A binder for this site on glucosyl-3-phosphoglycerate phosphatase must cover a mixed surface of helices and loops, burying nonpolar groups while finding partners for the charged and polar side chains among them. Every structure and outcome here is computed, and none rests on a binding measurement.

Target sequence: MRLIMVRHGETTWNAEHRLQGHDNAPLSPRGIRQVQRFIDFAKAMEPDHVVVSDLGRTRQTASLLGYGDAPLDPRLREIDMGTWTGRVKHELEAERPHEYLAWRAGTFTPERGEPWADFCARIVDGLRDCLRKCNGDTLAIVHGGVIRAACHAFLGLPPSRVVPVTPGTATILSFDAADAPTARLEAYNIAAVTPDFDAPD

Starting nanobody sequence: QLQLVESGGGLVQPGGSLRLSCEASGSTSNLNSMAWYRQAPGKQRELVAWIFRDGTPVYADSVKGRFTISRDNAKNTVYLQMNSLRPEDTAIYYCAALTLLGGLFELHWGKGTPVTVSS

The predicted pose of the binder on its target:
């Protein structure tokens, strides 16, 4: 059985290099085109169950992929970044380089943010419920942090050992059973079309 | 076929308000999300606000706190209340609607309604 995780398309805050967390910045024009290029891949997957994070960007992505009425699960939200929400990444990196690197590694929590371990726990809880419920293939429309948390929890790959998840891509884990403690990596960060024809105009 | 008709555009002074309306007619049975986009001269069309079937909105950062999107599903109509208008809000405003039929989405566009904020 497969867990197919799709990262939402690029948002306006992604294009501005701002950390989002729980804020609902919309898909950028480029983000919409990324998702449109992914439609044929999503159609071909024929999932037994579709779940969507309840944040605006994942709901927009789901709507564009033809899953606008799919169930929402707030357990699948991106990590809460607390006081770092809306901050520009390279400003944080310049001001607090050690904390920024530790945050990327899952070992630092911004003030009022969510610890990485708590984040992983709720992601695992949500994703296993989907796998048990359908006993088949699950399509989850989620966030970059969620995909990294799933890889950490199910593959033993800490976030420091993977490249960032690109917007509008899929990551696929294979499970022998819904309650299997670990998975195998089938695909990471794959695009529906290679090379990228999402040129600016 | 689905048709979208915008109204409520016009000329307004900076700091003023306008209310845009867009009514969907024709093949409306599979309407899902609706949205407002805008295009200023020489610029790409950009999202202003998006509204899901359940009424949950998403806003572009440039209009957050000033604009309010709403919808009346019984009338297949979406509204944009635009307050505290600025010269940079000058654009053609387009209604958009997403239809979902048999797992295939289609994004439909209105003809647009011009908004001019004169300084």
């Amino acid at each position: 059985m497969r867990l197919i995780m799709v990262r939402h398309g690029e948002t306006t805050w992604n294009a501005e290099h701002r950390l989002q967390g729980h804020d609902n910045a919309p898909l950028s024009p480029r983000g919409i085109r990324q998702v449109q290029r992914f439609i044929d891949f999503a159609k071909a997957m024929e999932p037994d169950h579709v779940v969507v994070s309840d944040l605006g960007r994942t709901r927009q992505t789901a709507s564009l992929l033809g899953y606008g009425d799919a169930p929402l699960d707030p357990r699948l939200r991106e990590i809460d970044m607390g006081t770092w929400t809306g901050r520009v990444k390279h400003e944080l990196e310049a001001e607090r380089p050690h904390e920024y690197l530790a945050w990327r590694a899952g070992t630092f929590t911004p003030e009022r943010g969510e610890p990485w371990a708590d984040f992983c726990a709720r992601i695992v809880d949500g994703l296993r419920d989907c796998l048990r419920k359908c006993n088949g293939d699950t399509l989850a429309i989620v966030h970059g942090g969620v995909i990294r948390a799933a890889c950490h929890a199910f593959l033993g790959l800490p976030p420091s050992r993977v490249v960032p998840v690109t917007p509008g891509t899929a990551t696929i884990l294979s499970f022998d059973a819904a309650d299997a403690p670990t998975a195998r990596l089938e695909a990471y960060n794959i695009a529906a079309v290679t090379p990228d024809f999402d040129a600016p105009d | 076929q689905l048709q979208l008709v915008e109204s409520g555009g016009g000329l307004v002074q900076p700091g003023g308000s306008l209310r845009l309306s867009c009514e969907a007619s024709g093949s409306t049975s599979n309407l899902n999300s609706m949205a407002w986009y805008r295009q200023a001269p020489g610029k790409q069309r950009e999202l202003v606000a998006w509204i899901f079937r359940d009424g949950t909105p998403v806003y572009a950062d440039s209009v957050k706190g000033r604009f309010t999107i709403s919808r009346d599903n019984a009338k297949n109509t979406v509204y944009l209340q635009m307050n505290s208008l600025r010269p940079e809000d000058t654009a053609i405003y387009y209604c958009a609607a997403l239809t979902l039929l048999g797992g295939l989405f289609e994004l439909h566009w209105g003809k647009g309604t011009p908004v001019t904020v004169s300084s």

Numbering runs sequentially along each chain and follows no antibody scheme. The nanobody meets the target through its three binding loops, CDR1 to CDR3, and part of its framework. Each step is compared with the current lead, initially the starting design.

Step 1 makes p.Phe52Ser in CDR2, where the phenyl ring rests against target Arg59 and Gln60. The predicted effect on affinity is detrimental, and the edit is dropped. The variant cannot be placed reliably on the target. Serine probably offers too little surface to cover the methylene groups of these long side chains.

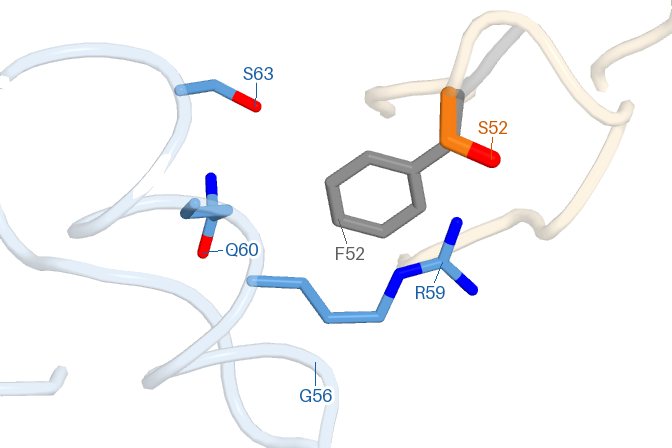
Binder p.Phe52Ser is overlaid on the lead's pose, with the old side chain gray, the new one orange, and target Gly56, Arg59, Gln60 and Ser63 blue. These views use one predicted model apiece and draw its polar contacts as dashes; a bond that most other predictions lack is treated as absent in the text.

Step 2, p.Trp50Thr, replaces a CDR2 indole that lies against target Gln60. The variant is expected to underperform the current lead and is set aside. Its binding geometry is uncertain, but a small threonine seems unlikely to replace the broad face of tryptophan.

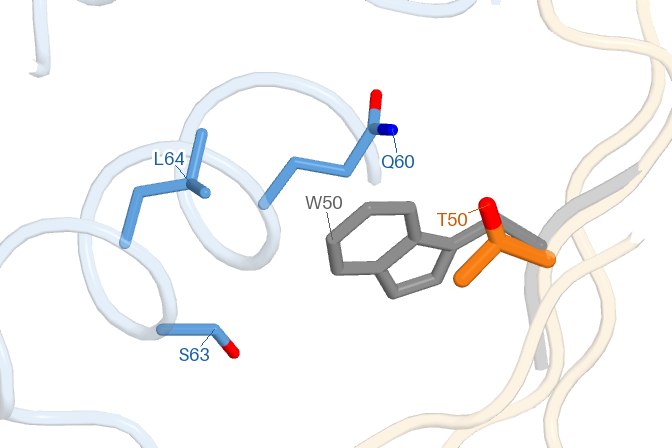
Binder p.Trp50Thr is overlaid on the lead's pose beside target Gln60, Ser63 and Leu64.

Step 3 makes p.Ser33Tyr in CDR1, where serine just grazes target Ser63. Predicted affinity goes down, so serine stays. No dependable arrangement emerges, perhaps because the space cannot hold a phenol ring.

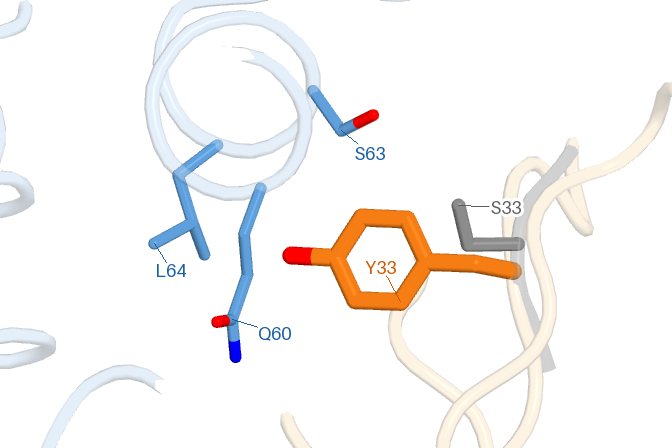
Binder p.Ser33Tyr appears with target Gln60, Ser63 and Leu64.

Step 4, p.Phe52Tyr, adds a hydroxyl to the ring covering target Arg59 and Gln60. The computed effect on binding is unfavorable, and the lead stands. The variant has no well-defined placement. One possibility is that the hydroxyl is crowded or sheds water without gaining a partner.

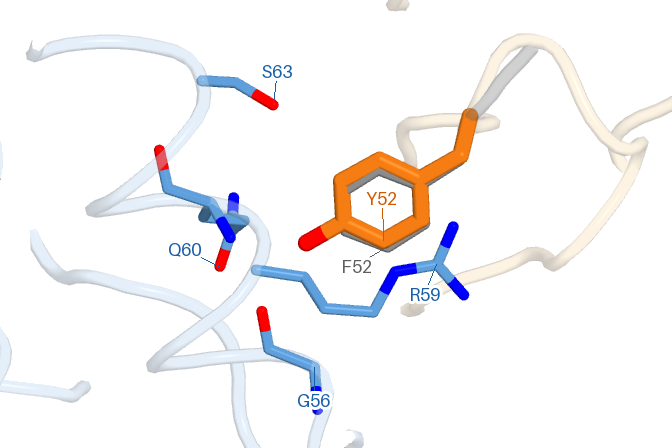
Binder p.Phe52Tyr is overlaid on the lead's pose near target Arg59 and Gln60.

Step 5 combines p.Phe52Ile with p.Phe105Val. Binder Phe52 contacts target Arg59 and Gln60, while Phe105 in CDR3 contacts target Gln36, Ile39 and Leu64. Modelled binding falls short of the current lead, and neither edit is kept. With both rings removed and no trustworthy complex, the loss cannot be assigned to either.

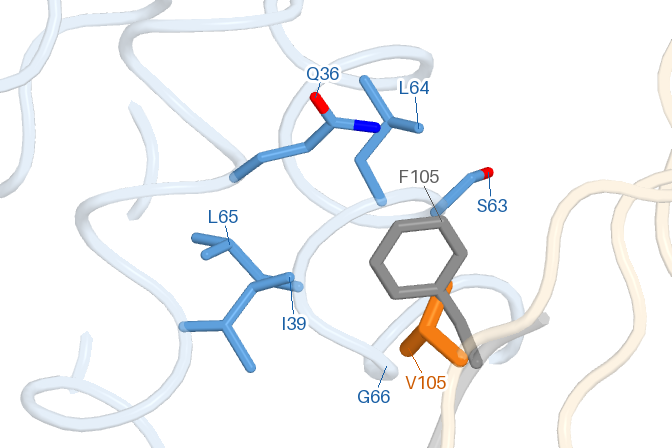
Binder p.Phe105Val is overlaid on the lead's pose near target Gln36, Ile39 and Leu64.

Step 6, p.Phe52Gln, exchanges the ring on target Arg59 and Gln60 for a flexible amide. The affinity prediction points down, and phenylalanine remains. The new contacts are unresolved, although glutamine plausibly lacks the flat, nonpolar face this patch prefers.

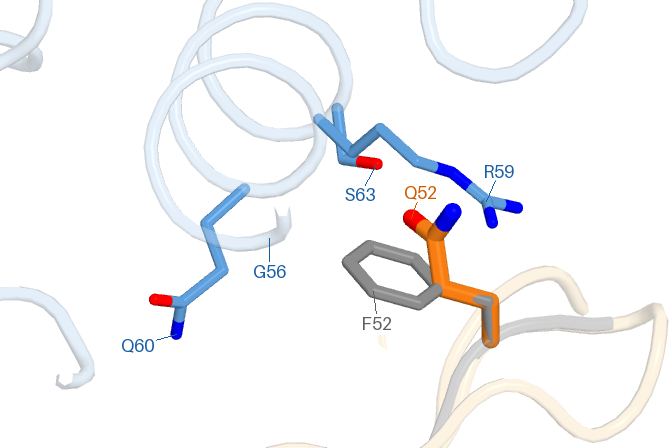
Binder p.Phe52Gln is overlaid on the lead's pose beside target Arg59, Gln60 and Ser63.

Step 7 makes p.Val58Ile, lengthening a CDR2 side chain that touches target Pro26. The predicted effect on affinity is strongly beneficial, and the variant becomes the current lead. Ile58 keeps that contact and also reaches target Gly56 and Gln60, suggesting that the extra carbon fills a gap between loop and helix.

The CDR3 contacts change too. The backbone of binder Gly103 gains a hydrogen bond to target Lys43. Binder Phe105 leaves target Ile39 and Leu64 for Gly66, which binder Leu100 no longer covers.

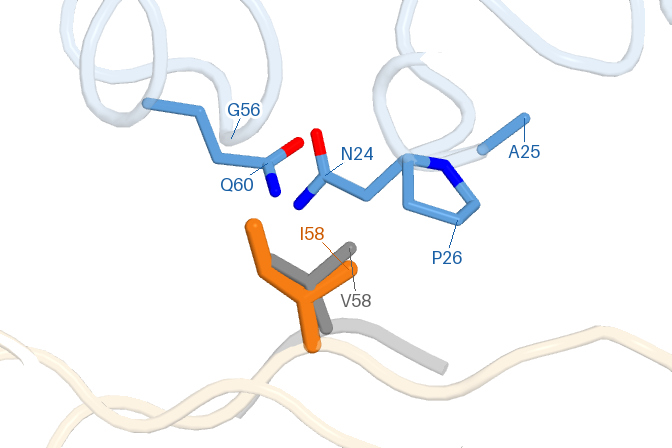
Binder p.Val58Ile appears with target Pro26, Gly56 and Gln60.

Step 8, p.Ile58Phe, puts a ring where isoleucine meets target Pro26, Gly56 and Gln60. The variant is predicted to underperform the current lead by a wide margin, so isoleucine stays. No reliable binding mode is found. A rigid ring may be too bulky for this recess.

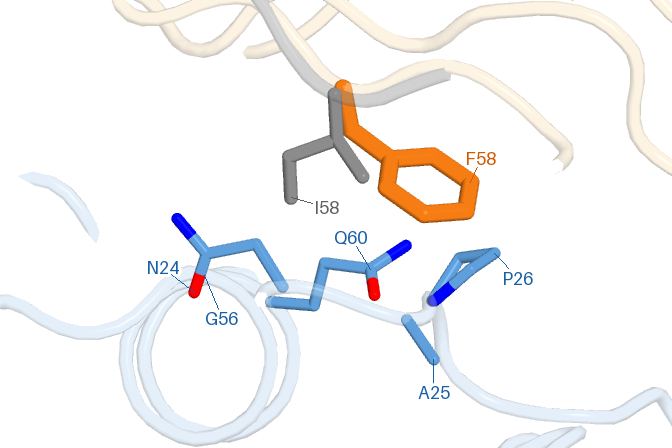
Binder p.Ile58Phe is overlaid on the lead's pose near target Pro26, Gly56 and Gln60.

Step 9 makes p.Phe105Val alone, replacing a ring that now rests on target Gly66. Predicted affinity goes up, and the edit joins Ile58 in the lead. Val105 contacts both Leu64 and Gly66 of the target. Relative to the previous lead, binder Asn32 and Ser33 gain hydrogen bonds to target Asp69 and Ser63, respectively, and binder Leu100 returns to target Gly66. The smaller side chain may let the loops settle closer. Its presence in step 5 shows why a paired result is a poor verdict on a single edit.

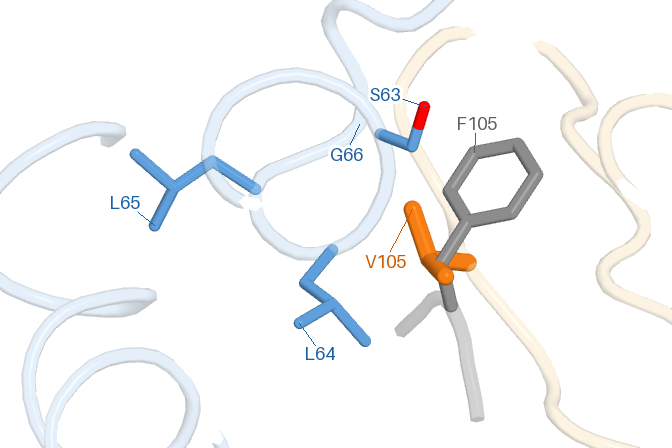
Binder p.Phe105Val appears beside target Leu64 and Gly66.

Step 10, p.Ile58Tyr, again replaces the side chain lying against target Pro26, Gly56 and Gln60. The expected effect on affinity is strongly detrimental, and the edit is discarded. Tyr58 retains those partners, adds target Asn24 and Ala25, and hydrogen bonds to the target backbone at Ala25 and Arg57. However, binder Asp61 loses its salt bridge to target Arg18, along with an unfavorable approach to target Glu16. Accommodating the ring may displace the neighboring framework, so richer local contacts need not improve the whole interface.

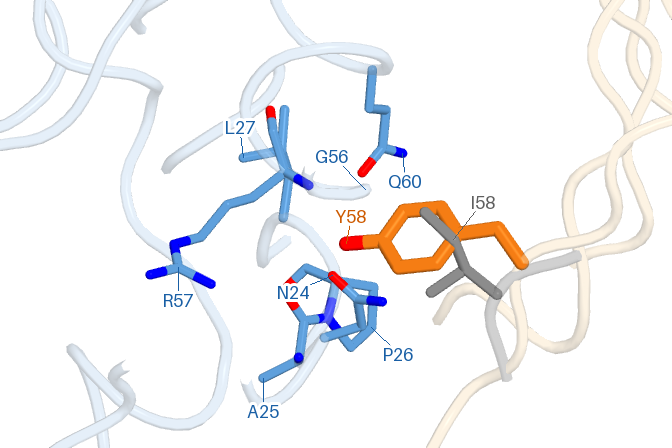
Binder p.Ile58Tyr appears among target Asn24, Ala25, Pro26, Gly56, Arg57 and Gln60.

Step 11 pairs p.Asn32Ser with p.Leu104Lys. Asn32 in CDR1 hydrogen bonds to target Asp69, and Leu104 in CDR3 only brushes target Lys43. Predicted binding roughly parallels the current lead, which is retained. Neither new residue holds a steady contact, and binder Asp61 comes near the like charge of target Asp23. Both old contacts appear dispensable, unless opposing effects cancel.

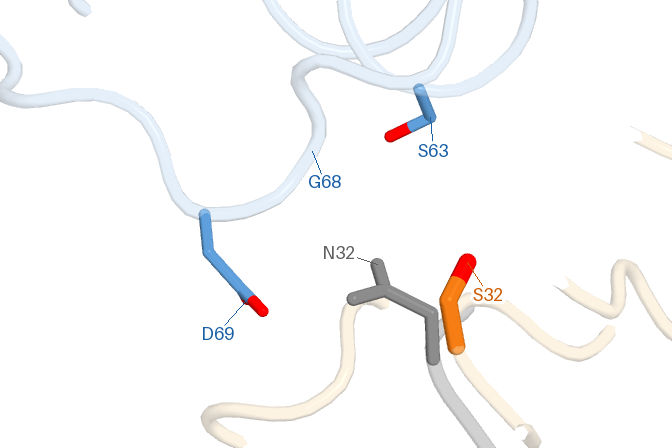
Binder p.Asn32Ser appears with target Ser63, Gly68 and Asp69.

Step 12 combines p.Trp50His and p.Phe52Gln. In the lead, the tryptophan touches target Gln60 and Leu64, and the phenylalanine touches target Arg59 and Gln60. Computed affinity drops sharply, and both edits are rejected. The complex is poorly defined. Losing much of this adjoining nonpolar surface probably undermines packing on the helix, though the individual contributions are not separated.

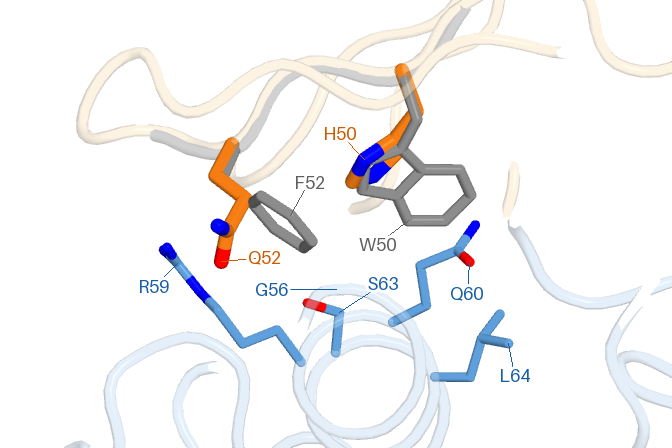
Binder p.Trp50His and p.Phe52Gln are overlaid on the lead's pose near target Arg59, Gln60 and Leu64.

Step 13 makes p.Gly103Trp in CDR3, where glycine lies in light contact with target Lys43. The predicted effect on binding is severely detrimental, so glycine remains. The indole lies against target Ala42, Lys43 and Tyr67, and binder Asp61 gains contact with target Trp13. These additions do not explain the loss. The loop may need a backbone conformation that glycine adopts more easily.

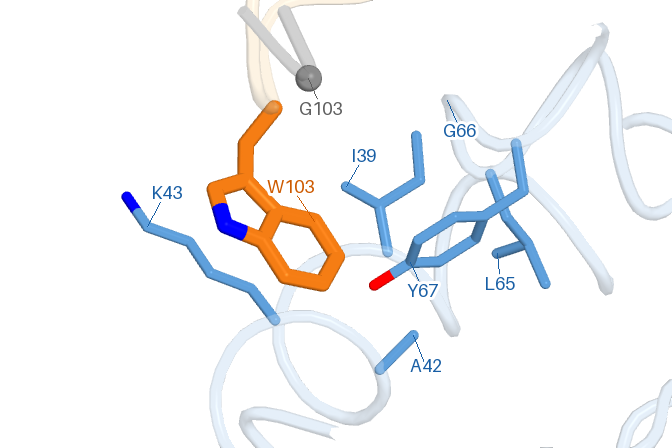
Binder p.Gly103Trp appears with target Ala42, Lys43 and Tyr67.

Step 14 pairs p.Asn32Asp with p.Leu100Ala. The CDR1 asparagine hydrogen bonds to target Asp69, and the CDR3 leucine rests on target Gly66. The variant is expected to outperform the current lead, and both edits are carried forward. Asp32 only skims target Ser63 and Gly68, Ala100 has no persistent contact, and binder Ser33 loses its hydrogen bond to target Ser63. The contacts leave the gain unexplained, and neither edit can be credited alone.

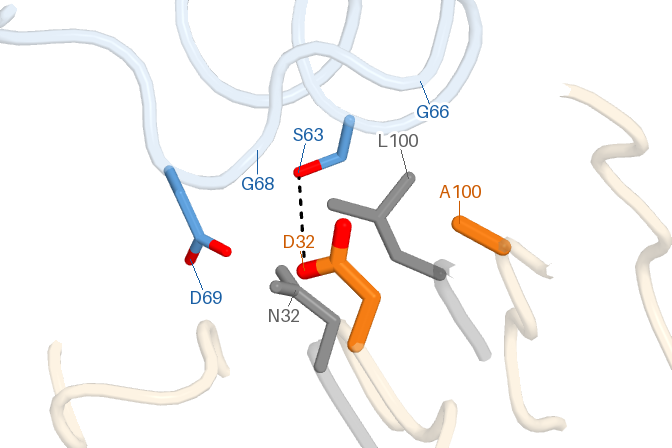
Binder p.Asn32Asp and p.Leu100Ala appear with target Ser63, Gly66, Gly68 and Asp69.

Step 15, p.Leu98Asp, changes a CDR3 residue seated against target Ser63 and Leu64. Predicted affinity falls steeply, and leucine is kept. No credible placement results. A likely cause is the cost of stripping water from a carboxylate where a hydrocarbon previously fitted.

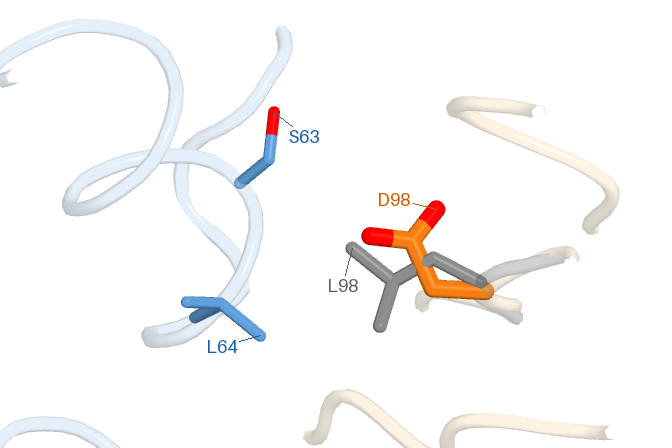
Binder p.Leu98Asp is overlaid on the lead's pose beside target Ser63 and Leu64.

Step 16 makes p.Phe52Asn and p.Arg53Tyr in CDR2. The phenylalanine covers target Arg59 and Gln60, while the arginine forms a salt bridge with target Asp69. The modelled effect on affinity is strongly unfavorable, and the lead is unchanged. The variant's orientation is uncertain. Loss of the ring, the charge pair or both could be responsible.

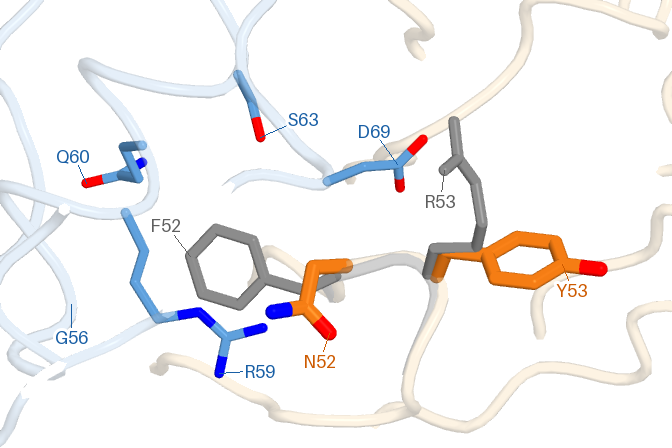
Binder p.Phe52Asn and p.Arg53Tyr are overlaid on the lead's pose near target Arg59, Gln60 and Asp69.

Step 17, p.Phe52Leu, substitutes a branched hydrocarbon for the ring on target Arg59 and Gln60. Predicted binding trails the current lead, and the edit is dropped. Leu52 still meets target Arg59 but loses Gln60, which suggests that shape and reach matter as well as hydrophobicity.

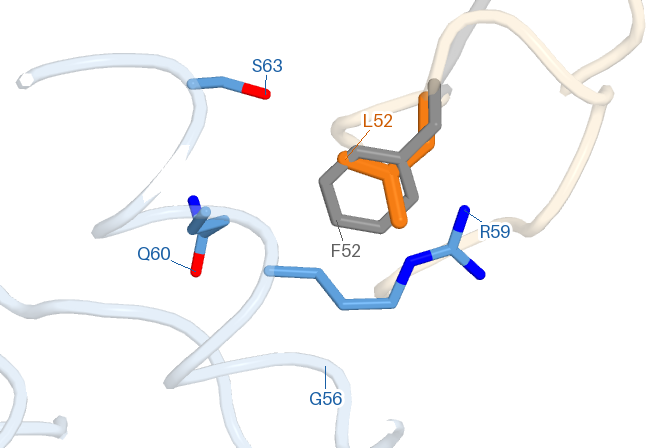
Binder p.Phe52Leu appears beside target Arg59 and Gln60.

Step 18 applies p.Phe52Gln alone to the current lead, whose ring still spans target Arg59 and Gln60. Expected affinity moves down, so phenylalanine stays. Gln52 contacts target Arg59 and hydrogen bonds to target Ser63. Binder Ser33 also bonds to that serine, and binder Trp50 gains contact with target Leu64. These additions apparently fail to repay the loss of the ring's packing.

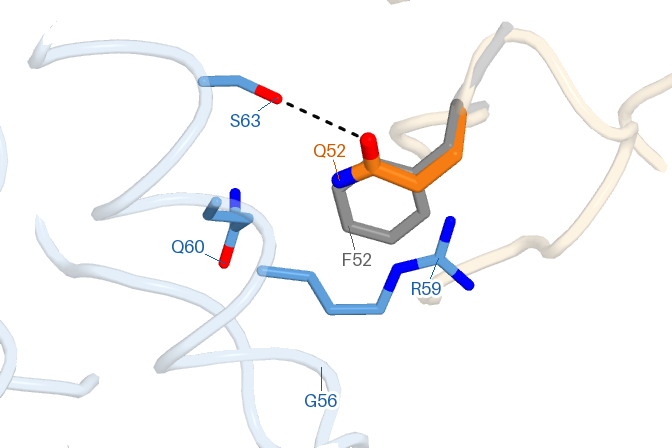
Binder p.Phe52Gln appears with target Gly56, Arg59, Gln60 and Ser63.

The best design of the series is the lead from step 14, carrying p.Asn32Asp, p.Val58Ile, p.Leu100Ala and p.Phe105Val. It is predicted to bind far better than the start, and its interface is modelled with confidence.

Final sequence: QLQLVESGGGLVQPGGSLRLSCEASGSTSNLDSMAWYRQAPGKQRELVAWIFRDGTPIYADSVKGRFTISRDNAKNTVYLQMNSLRPEDTAIYYCAALTALGGLVELHWGKGTPVTVSS

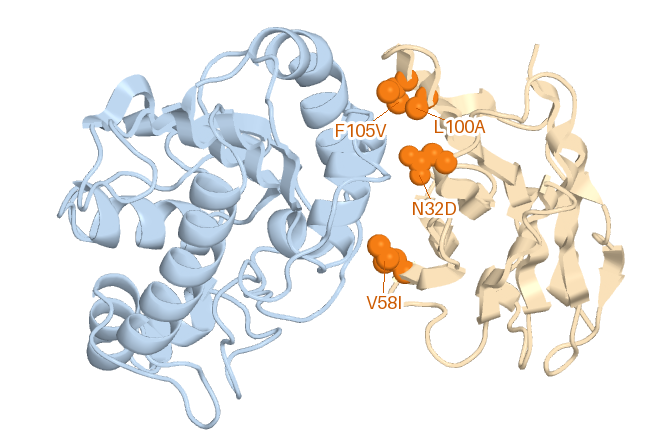
The final complex shows the target in pale blue and the binder in pale orange, with side chains that differ from the start as orange spheres.

The predictions favor a closely fitted nonpolar surface along the target helix bearing Arg59, Gln60, Ser63 and Leu64. On the binder, this means tryptophan at 50, leucine at 98 and phenylalanine at 52, where even tyrosine and leucine fall short. Isoleucine suits position 58, between target Pro26 and the helix, while CDR3 does best with compact valine at 105 and glycine at 103.

Polar contacts surround this core in the model, although their separate contributions are untested. Binder Arg53 pairs with target Asp69, binder Asp54 and Thr56 engage target Arg59, and framework Asp61 and Lys64 pair with target Arg18 and Asp23, respectively. Binder Asp32 and Ala100 are favored together, for reasons the contacts do not reveal. The predictions argue against aromatic rings at binder positions 33, 58 and 103, smaller or more polar residues at 50 and 52, and a negative charge at 98. They favor side chains that fit the available space over those that merely touch more of the target.